Researcher: The target is an ACT domain-containing protein from the Parcubacteria group: MKTINKNISAEKNFPIITVIGEDSKGIVAQISNLLWKKNVNIEEIKQGVIKGRFFMVMAVNLTQANIDFQGLAKELKLLGKKINLDISLYNKEVFTTINNI

The starting design is a 92-residue minibinder: MSEEEKRILELMEELIEKLRELLENVENGGTVSDEEAEEILDMFPEVGPSPDEEEIFEMAIFTLKLAAEMGNREQMIKIIKFLLEMVEALKQ

This is the structural model for those sequences.
């Protein structure tokens, strides 16, 4: 597992998937299934539900993926529309030590 | 209501007001500075969230900073609304 630190120059770029919307059954499973089909590895997941609202952040690894960043962003947006969630993909270096979230 | 509970409620209302002002600014074409995002993040522990709620709030603030850096107004709005929902839920 890689430590993310926002003040250190990154040697790896882990795109970030964010998910916002109403909580429902199978959100993580549906997103993970898309990622698995594209050979995208999940490096870190954080999620929570507050009063029926779902929020999730995933760091993903595209080094062995069957899809580039732009293609994945498109597929995630289409999935979000299908399951009525806001799913976004960010191509930013995000490094946070466990001590400094 | 105890003095402690009254103080926490006042802090919650202050946080809600700051979030509403931030939302209005973004809706009118503004953005969110890192300093504004950090100020809001620093206020949240004072309202007494659970550790899980605090972690979710921190993730949302991190994402808000990313959205602001990328100029993604629609995402900034959605995240600020989510933050408002969280704090309002804690008041109840």
């Amino acid at each position: 597992m890689k430590t993310i630190n926002k003040n250190i120059s990154a040697e790896k770029n882990f795109p970030i998937i964010t998910v916002i919307g109403e909580d429902s059954k199978g959100i993580v499973a549906q997103i993970s299934n898309l990622l698995w089909k594209k050979n995208v590895n999940i490096e870190e997941i954080k999620q929570g539900v507050i009063k029926g609202r779902f929020f999730m952040v995933m760091a993903v690894n595209l080094t062995q993926a069957n899809i580039d960043f732009q293609g994945l962003a498109k597929e995630l947006k289409l999935l979000g529309k299908k399951i009525n969630l806001d799913i976004s993909l960010y191509n930013k270096e995000v490094f946070t030590t466990i001590n400094n979230i | 209501m105890s003095e402690e509970e009254k103080r926490i409620l006042e802090l919650m209302e202050e946080l809600i007001e700051k979030l509403r002002e931030l939302l209005e600014n973004v809706e009118n074409g503004g953005t969110v500075s890192d300093e504004e995002a950090e100020e809001i993040l620093d206020m949240f522990p004072e309202v007494g969230p659970s550790p899980d709620e605090e972690e979710i709030f921190e993730m949302a603030i991190f994402t808000l900073k990313l959205a602001a850096e990328m100029g993604n107004r629609e995402q900034m709005i959605k995240i600020i609304k989510f933050l408002l929902e969280m704090v309002e839920a804690l008041k109840q």

Where do they meet?

Modeller: Binder helices 3 and 4 lie across the target's strands. Binder Met59, Ala60, Thr63 and Phe82 surround target Phe55, with target Ile50 and Tyr90 providing flanking contacts. Binder Glu55, Lys78 and Glu85 form salt bridges with target Lys46, Asp86 and Arg53, respectively. All structures and binding outcomes here are computed, and none is confirmed by measurement.

Researcher: In which direction do the binder changes p.Ile56Val, p.Met70Gln and p.Gln75Pro push binding?

Modeller: Upward, by prediction, so this mutant becomes the working design. On helix 3, Val56 still touches target Gly48 and Ile50, while Gln70 keeps target Tyr90 and adds a hydrogen bond to the target's Asn91 backbone. On helix 4, Pro75 trades a hydrogen bond to Tyr90 for packing. The new amide may help, but no change is isolated.

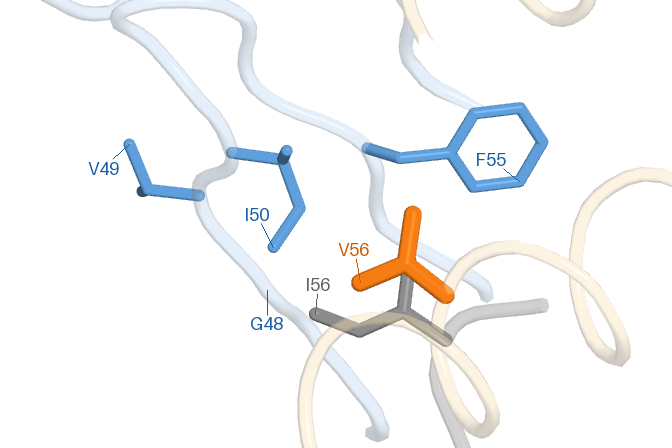
The p.Ile56Val change, old side chain gray and new orange, with target Gly48, Ile50 and Phe55 in blue. Throughout, dashed lines are the polar contacts of just the one model drawn; the discussion ignores those that don't recur across predictions.

Researcher: Assess whether p.Thr63His with p.Phe82Val damages binding.

Modeller: It does; predicted binding suffers. His63 hydrogen-bonds to target Thr18 but gives up threonine's contacts with target Phe55 and Tyr90, and binder Gln70 loses its hydrogen bond. Val82 still reaches target Ile20 and Phe55, though with less nonpolar surface to offer.

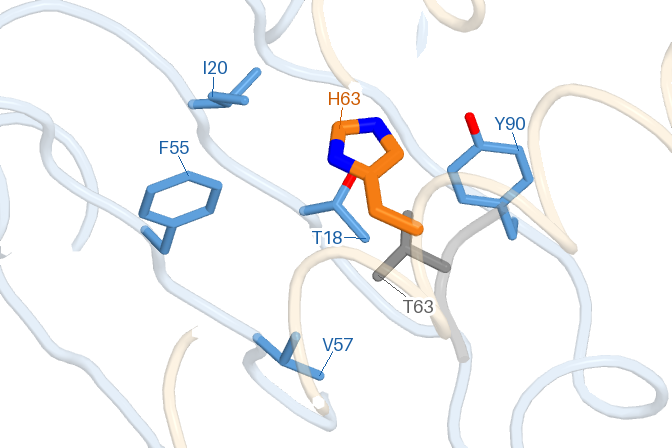
The p.Thr63His change among target Thr18, Ile20, Phe55 and Tyr90.

Researcher: Estimate whether p.Glu74Ala with p.Lys78Glu improves, impairs or maintains binding.

Modeller: It likely impairs it, the prediction says. Position 74 on helix 4 has no lasting target contact either way. Glu78 replaces the salt bridge to target Asp86 with neighbouring negative charges, and the binder shifts. Repulsion is a plausible cause.

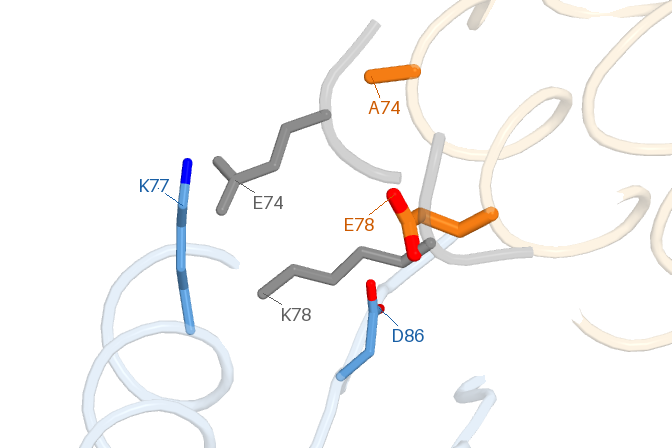
The p.Lys78Glu and p.Glu74Ala changes with target Lys77 and Asp86.

Researcher: Can I order p.Asn72Trp, p.Lys78Tyr and p.Ala89Gln together without worrying about losing binding?

Modeller: No, expect a large drop. Previously, loop residue Asn72 grazed target Tyr90, Lys78 paired with target Asp86, and Ala89 rested against target Lys51. Tyrosine cannot form that salt bridge, but the mutant has no reliable placement, so its contacts offer no explanation.

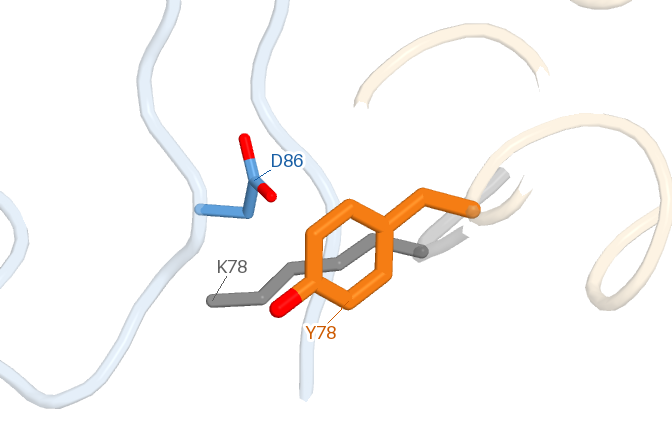
The p.Lys78Tyr change with target Asp86.

Researcher: Could p.Thr63Phe with p.Pro75Leu cost the binder some grip?

Modeller: Yes, the modelled grip loosens. Phe63 reaches target Ile16 and Val57 but leaves target Tyr90, which Leu75 still touches. Binder Leu66 loses Ile16 and binder Ala67 loses Tyr90, suggesting that the bulky ring disturbs its neighbours' packing.

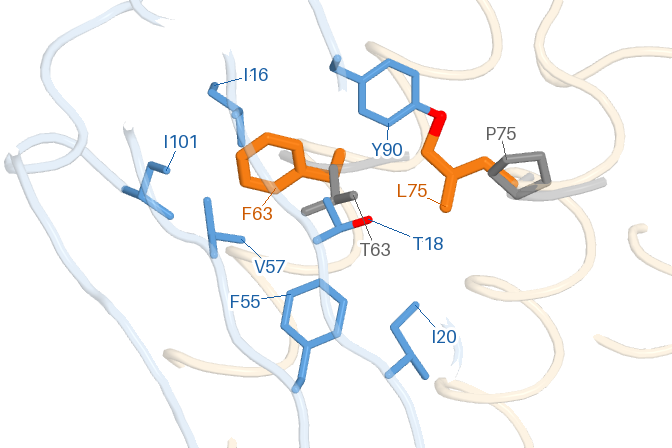
The p.Thr63Phe and p.Pro75Leu changes with target Ile16, Phe55, Val57 and Tyr90.

Researcher: Quick sanity check on p.Glu55Gln with p.Leu66Phe: gain, loss or wash?

Modeller: A predicted loss. In the working design Glu55 only brushes target Lys46, and glutamine lets go. Further along helix 3, Leu66 sits against target Ile16 and Tyr90, whereas Phe66 holds neither. A rigid ring may fit less well than branched leucine.

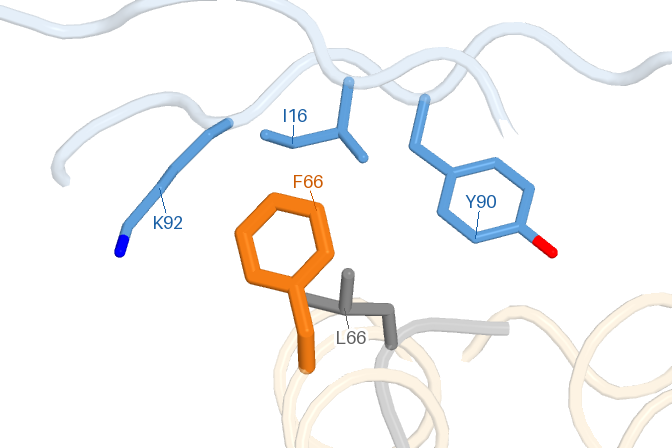
The p.Leu66Phe change with target Ile16, Tyr90 and Lys92.

Researcher: Which way do p.Met59Val, p.Gln70Phe and p.Glu74His push binding?

Modeller: Downward in the prediction, and the binder moves. The shorter Val59 loses target Gln47. Phe70 stays on target Tyr90, but its side chain cannot hydrogen-bond to the target's Asn91 backbone, and His74 merely skims target Asp86. Both reach and polarity could matter.

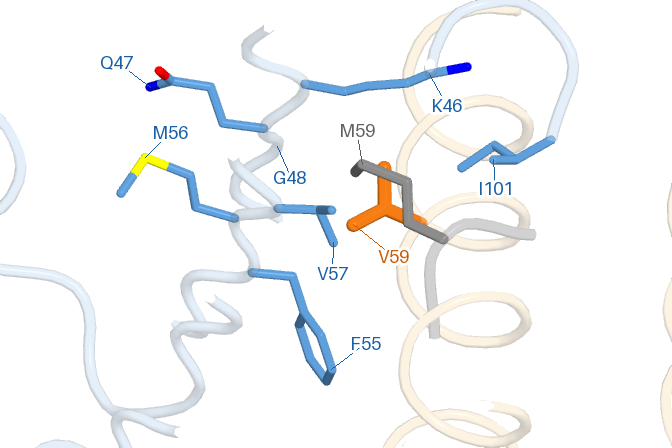
The p.Met59Val change with target Lys46, Gln47, Phe55 and Val57.

Researcher: Assess whether p.Glu53Asp, p.Leu66Met and p.Pro75Ile damage binding.

Modeller: They do; computed binding weakens. Asp53 on helix 3 keeps target Ile50, and Ile75 keeps target Tyr90. Met66 exchanges Tyr90 for target Lys92, while binder Val56, Met59 and Thr63 each shed some packing, so the helix may sit less snugly.

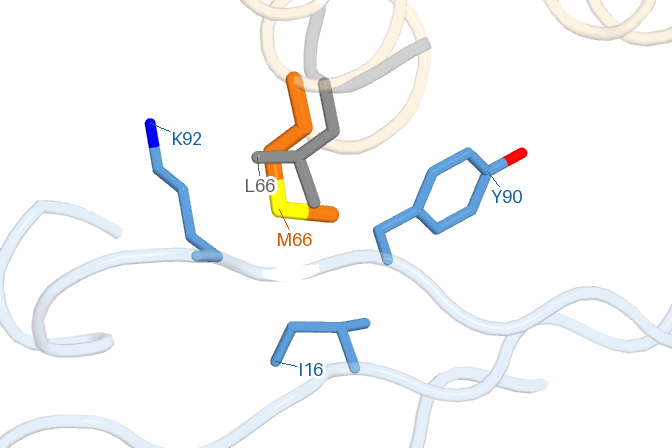
The p.Leu66Met change with target Ile16, Tyr90 and Lys92.

Researcher: Would you estimate that p.Glu55Ser with p.Leu66Tyr improves, impairs or maintains binding?

Modeller: I expect it to impair binding. Ser55 drops the faint contact with target Lys46. Tyr66 retains target Ile16 but loses target Tyr90, as do binder Thr63 and Ala67. The ring again seems a poor substitute for leucine.

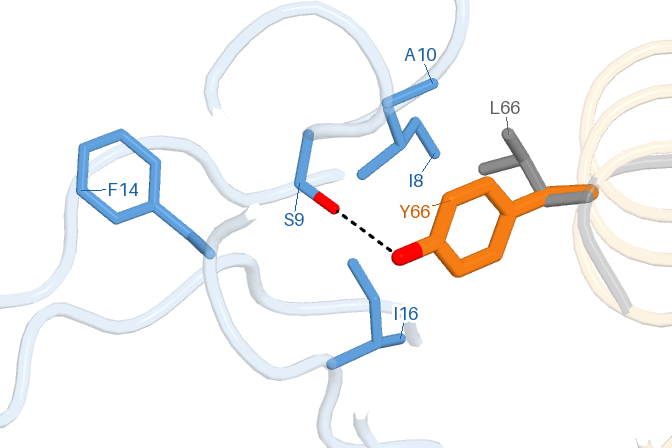
The p.Leu66Tyr change near target Phe14 and Ile16, with the old binder overlaid on the new pose.

Researcher: Can I order p.Leu66Trp, p.Glu74Ser and p.Phe82Trp without risking binding?

Modeller: Going by the prediction, yes; it should hold about steady, and the working design stays. The binder shifts, with Trp66 losing target Tyr90 and Ser74 just grazing it. Trp82 keeps target Ile20 and Phe55, adds target Arg53, and hydrogen-bonds to the target's Phe54 backbone. Gains there may offset losses around position 66.

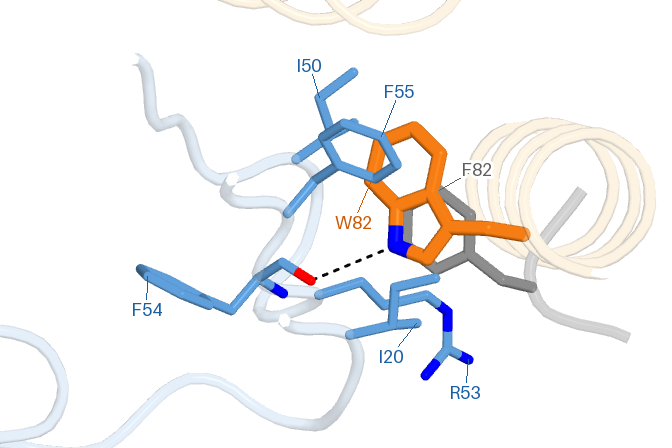
The p.Phe82Trp change with target Ile20, Arg53, Phe54 and Phe55.

Researcher: Could p.Asn72Met with p.Glu85Gly cost some grip?

Modeller: No, the predicted grip tightens, and both changes join the working design. From the loop, Met72 settles against target Tyr90, which asparagine hardly reached. Gly85 gives up the salt bridge to target Arg53. Methionine's flexible, nonpolar chain suits an aromatic ring and may outweigh that loss, though the effects aren't separated.

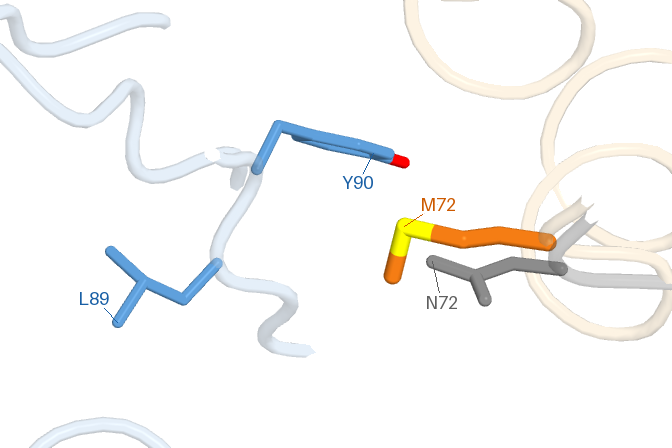
The p.Asn72Met change with target Leu89 and Tyr90.

Researcher: Quick check on p.Thr63Ala with p.Ile80Leu: gain, loss or wash?

Modeller: A large predicted gain, making this the working design. Ala63 keeps target Phe55 while losing target Thr18 and Tyr90, and binder Met59 now reaches target Met56. Position 80 on helix 4 has no lasting target contact before or after. Small, helix-favoring alanine may seat helix 3 better, but Leu80 could contribute through the binder's fold.

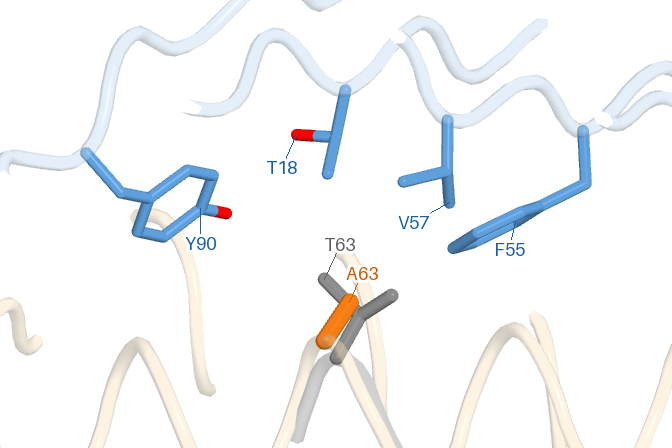
The p.Thr63Ala change with target Thr18, Phe55, Val57 and Tyr90.

Researcher: In which direction do p.Glu53Asp, p.Glu69Arg and p.Leu84Ile push binding?

Modeller: Steeply downward, as modelled. Asp53 still meets target Ile50, Arg69 newly brushes target Glu93, and position 84 remains off the interface. Binder Met59 loses target Met56, while the binder's Ala89 backbone gains a hydrogen bond to target Lys51. These modest differences don't explain so large a fall.

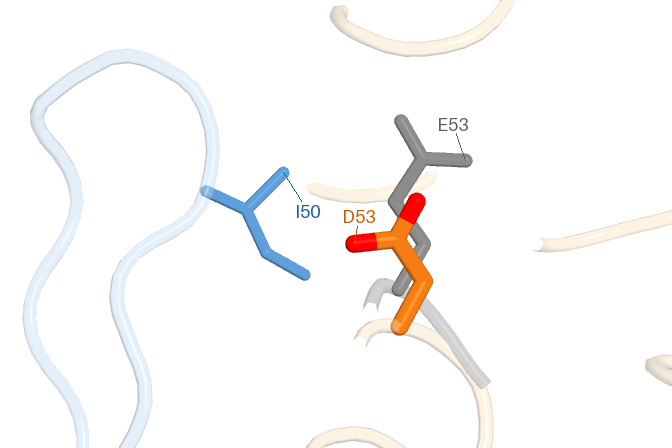
The p.Glu53Asp change with target Ile50.

Researcher: Assess whether p.Asp52Glu with p.Glu53Asp damages binding.

Modeller: It does; predicted binding suffers badly. Glu52 loses a marginal contact with target Ile50 and Asp53 keeps its own, so the contacts reveal little. Every mutant containing Asp53 has fared worse, perhaps because aspartate supports a helix less well, but it never appears alone.

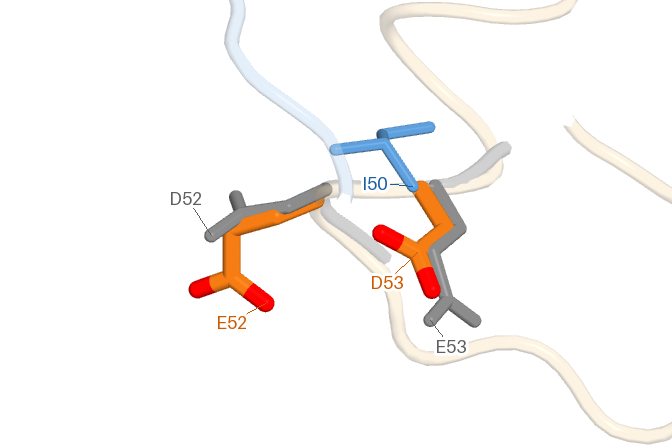
The p.Glu53Asp and p.Asp52Glu changes with target Ile50.

Researcher: Estimate whether p.Asp42Asn with p.Lys91Ala improves, impairs or maintains binding.

Modeller: It is predicted to roughly maintain it, and neither change is kept. These positions, on helices 2 and 4, don't engage the target before or after, which may be why removing their charges matters little.

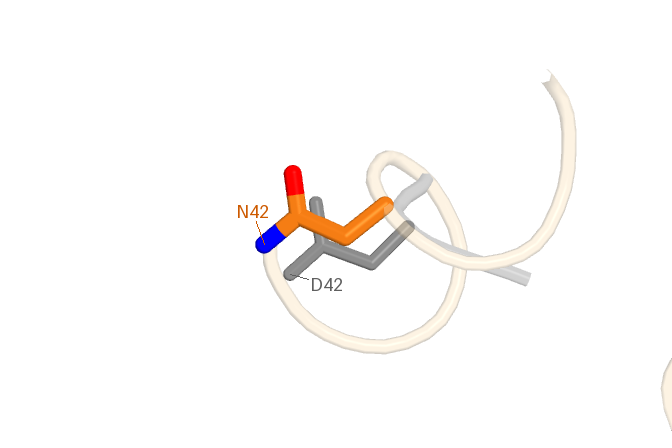
The p.Asp42Asn change, with no target residue near enough to draw.

Researcher: Can I order p.Glu55Ile, p.Phe62Leu and p.Leu90Val without worrying about binding?

Modeller: No, binding is expected to fall sharply. On helix 3, Phe62 rests on target Val57, whereas Leu62 meets target Thr97 instead. On helix 4, the shorter Val90 loses target Lys51. Ile55 also drops the light touch on target Lys46. Lost packing on both helices could be responsible.

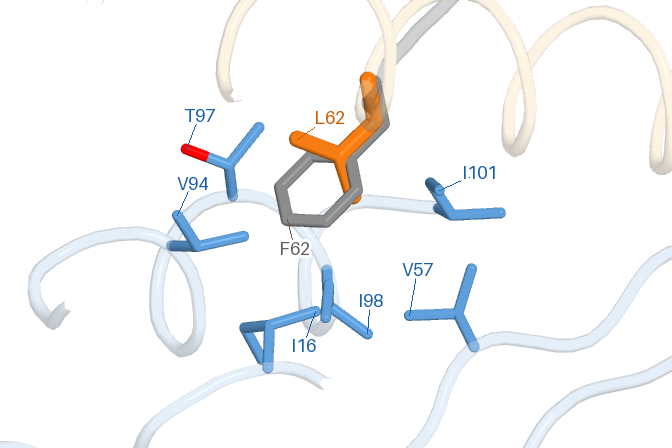
The p.Phe62Leu change with target Ile16, Val57 and Thr97.

Researcher: Could p.Met59His with p.Glu69Tyr cost the binder some grip?

Modeller: Yes, the computed grip loosens greatly. Met59 spans target Lys46, Gln47, Phe55, Met56 and Val57. His59 keeps Lys46 and hydrogen-bonds to the Gln47 backbone, but abandons the hydrophobic residues. Tyr69 only skims target Glu11 and Lys12. The binder shifts, taking its Leu66 and Gln70 off target Tyr90. A polar ring probably cannot cover this patch as methionine does.

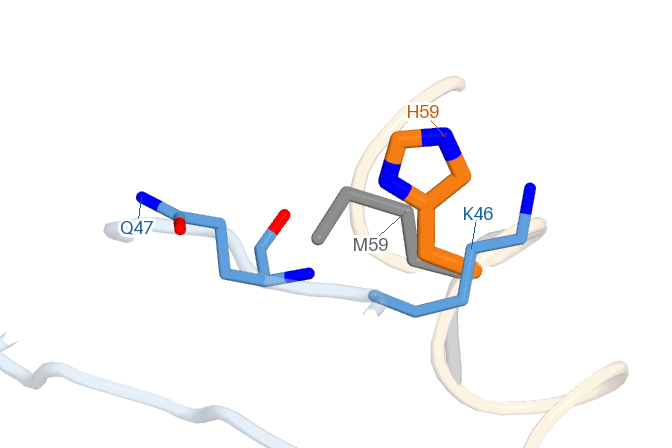
The p.Met59His change near target Lys46 and Gln47, with the old binder overlaid on the new pose.

Researcher: Sanity check on p.Phe62Lys with p.Ala67Gln: gain, loss or wash?

Modeller: A heavy predicted loss. Lysine puts a charge where Phe62 covered target Val57, and glutamine adds bulk where Ala67 grazed target Tyr90. Either might disrupt packing, but with no dependable bound arrangement, that remains conjecture.

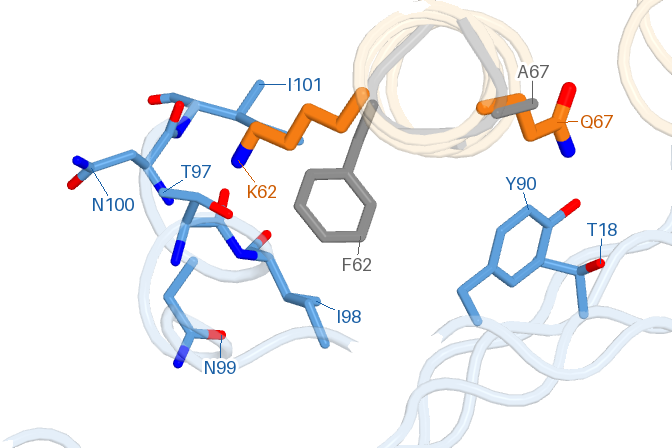
The p.Phe62Lys and p.Ala67Gln changes near target Thr18, Tyr90 and Thr97, with the mutant overlaid on the earlier design's pose.

Researcher: Which design comes out best overall?

Modeller: The one carrying p.Ile56Val, p.Thr63Ala, p.Met70Gln, p.Asn72Met, p.Gln75Pro, p.Ile80Leu and p.Glu85Gly. It has a confidently modelled interface and is predicted to bind far better than the start. Its sequence is: MSEEEKRILELMEELIEKLRELLENVENGGTVSDEEAEEILDMFPEVGPSPDEEEVFEMAIFALKLAAEQGMREPMIKILKFLLGMVEALKQ

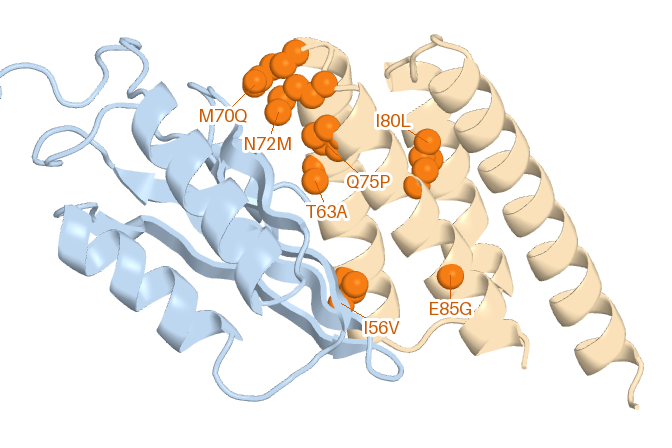
The whole final complex, target pale blue and binder pale orange, with side chains that differ from the start as orange spheres.

Researcher: What does this target want from a binder?

Modeller: The predictions favor nonpolar cover for its strands: flexible Met59, small Ala60 and Ala63, and aromatic Phe82 around target Phe55, with aromatic Phe62 on target Val57. Binder Glu53, Val56 and Met86 cover target Ile50, and Leu90 reaches target Lys51. Around target Tyr90, they favor nonpolar Leu66, Met72 and Pro75, plus Gln70's amide for the target's Asn91 backbone. Positive Lys78 complements target Asp86.

Because the changes come in groups, these preferences are inferences. In the binder, the predictions argue against rings at 63, polar or charged replacements at 59 and 62, a negative charge at 78, and aspartate at 53. They also favor keeping leucine at 66, where every replacement loses target Tyr90.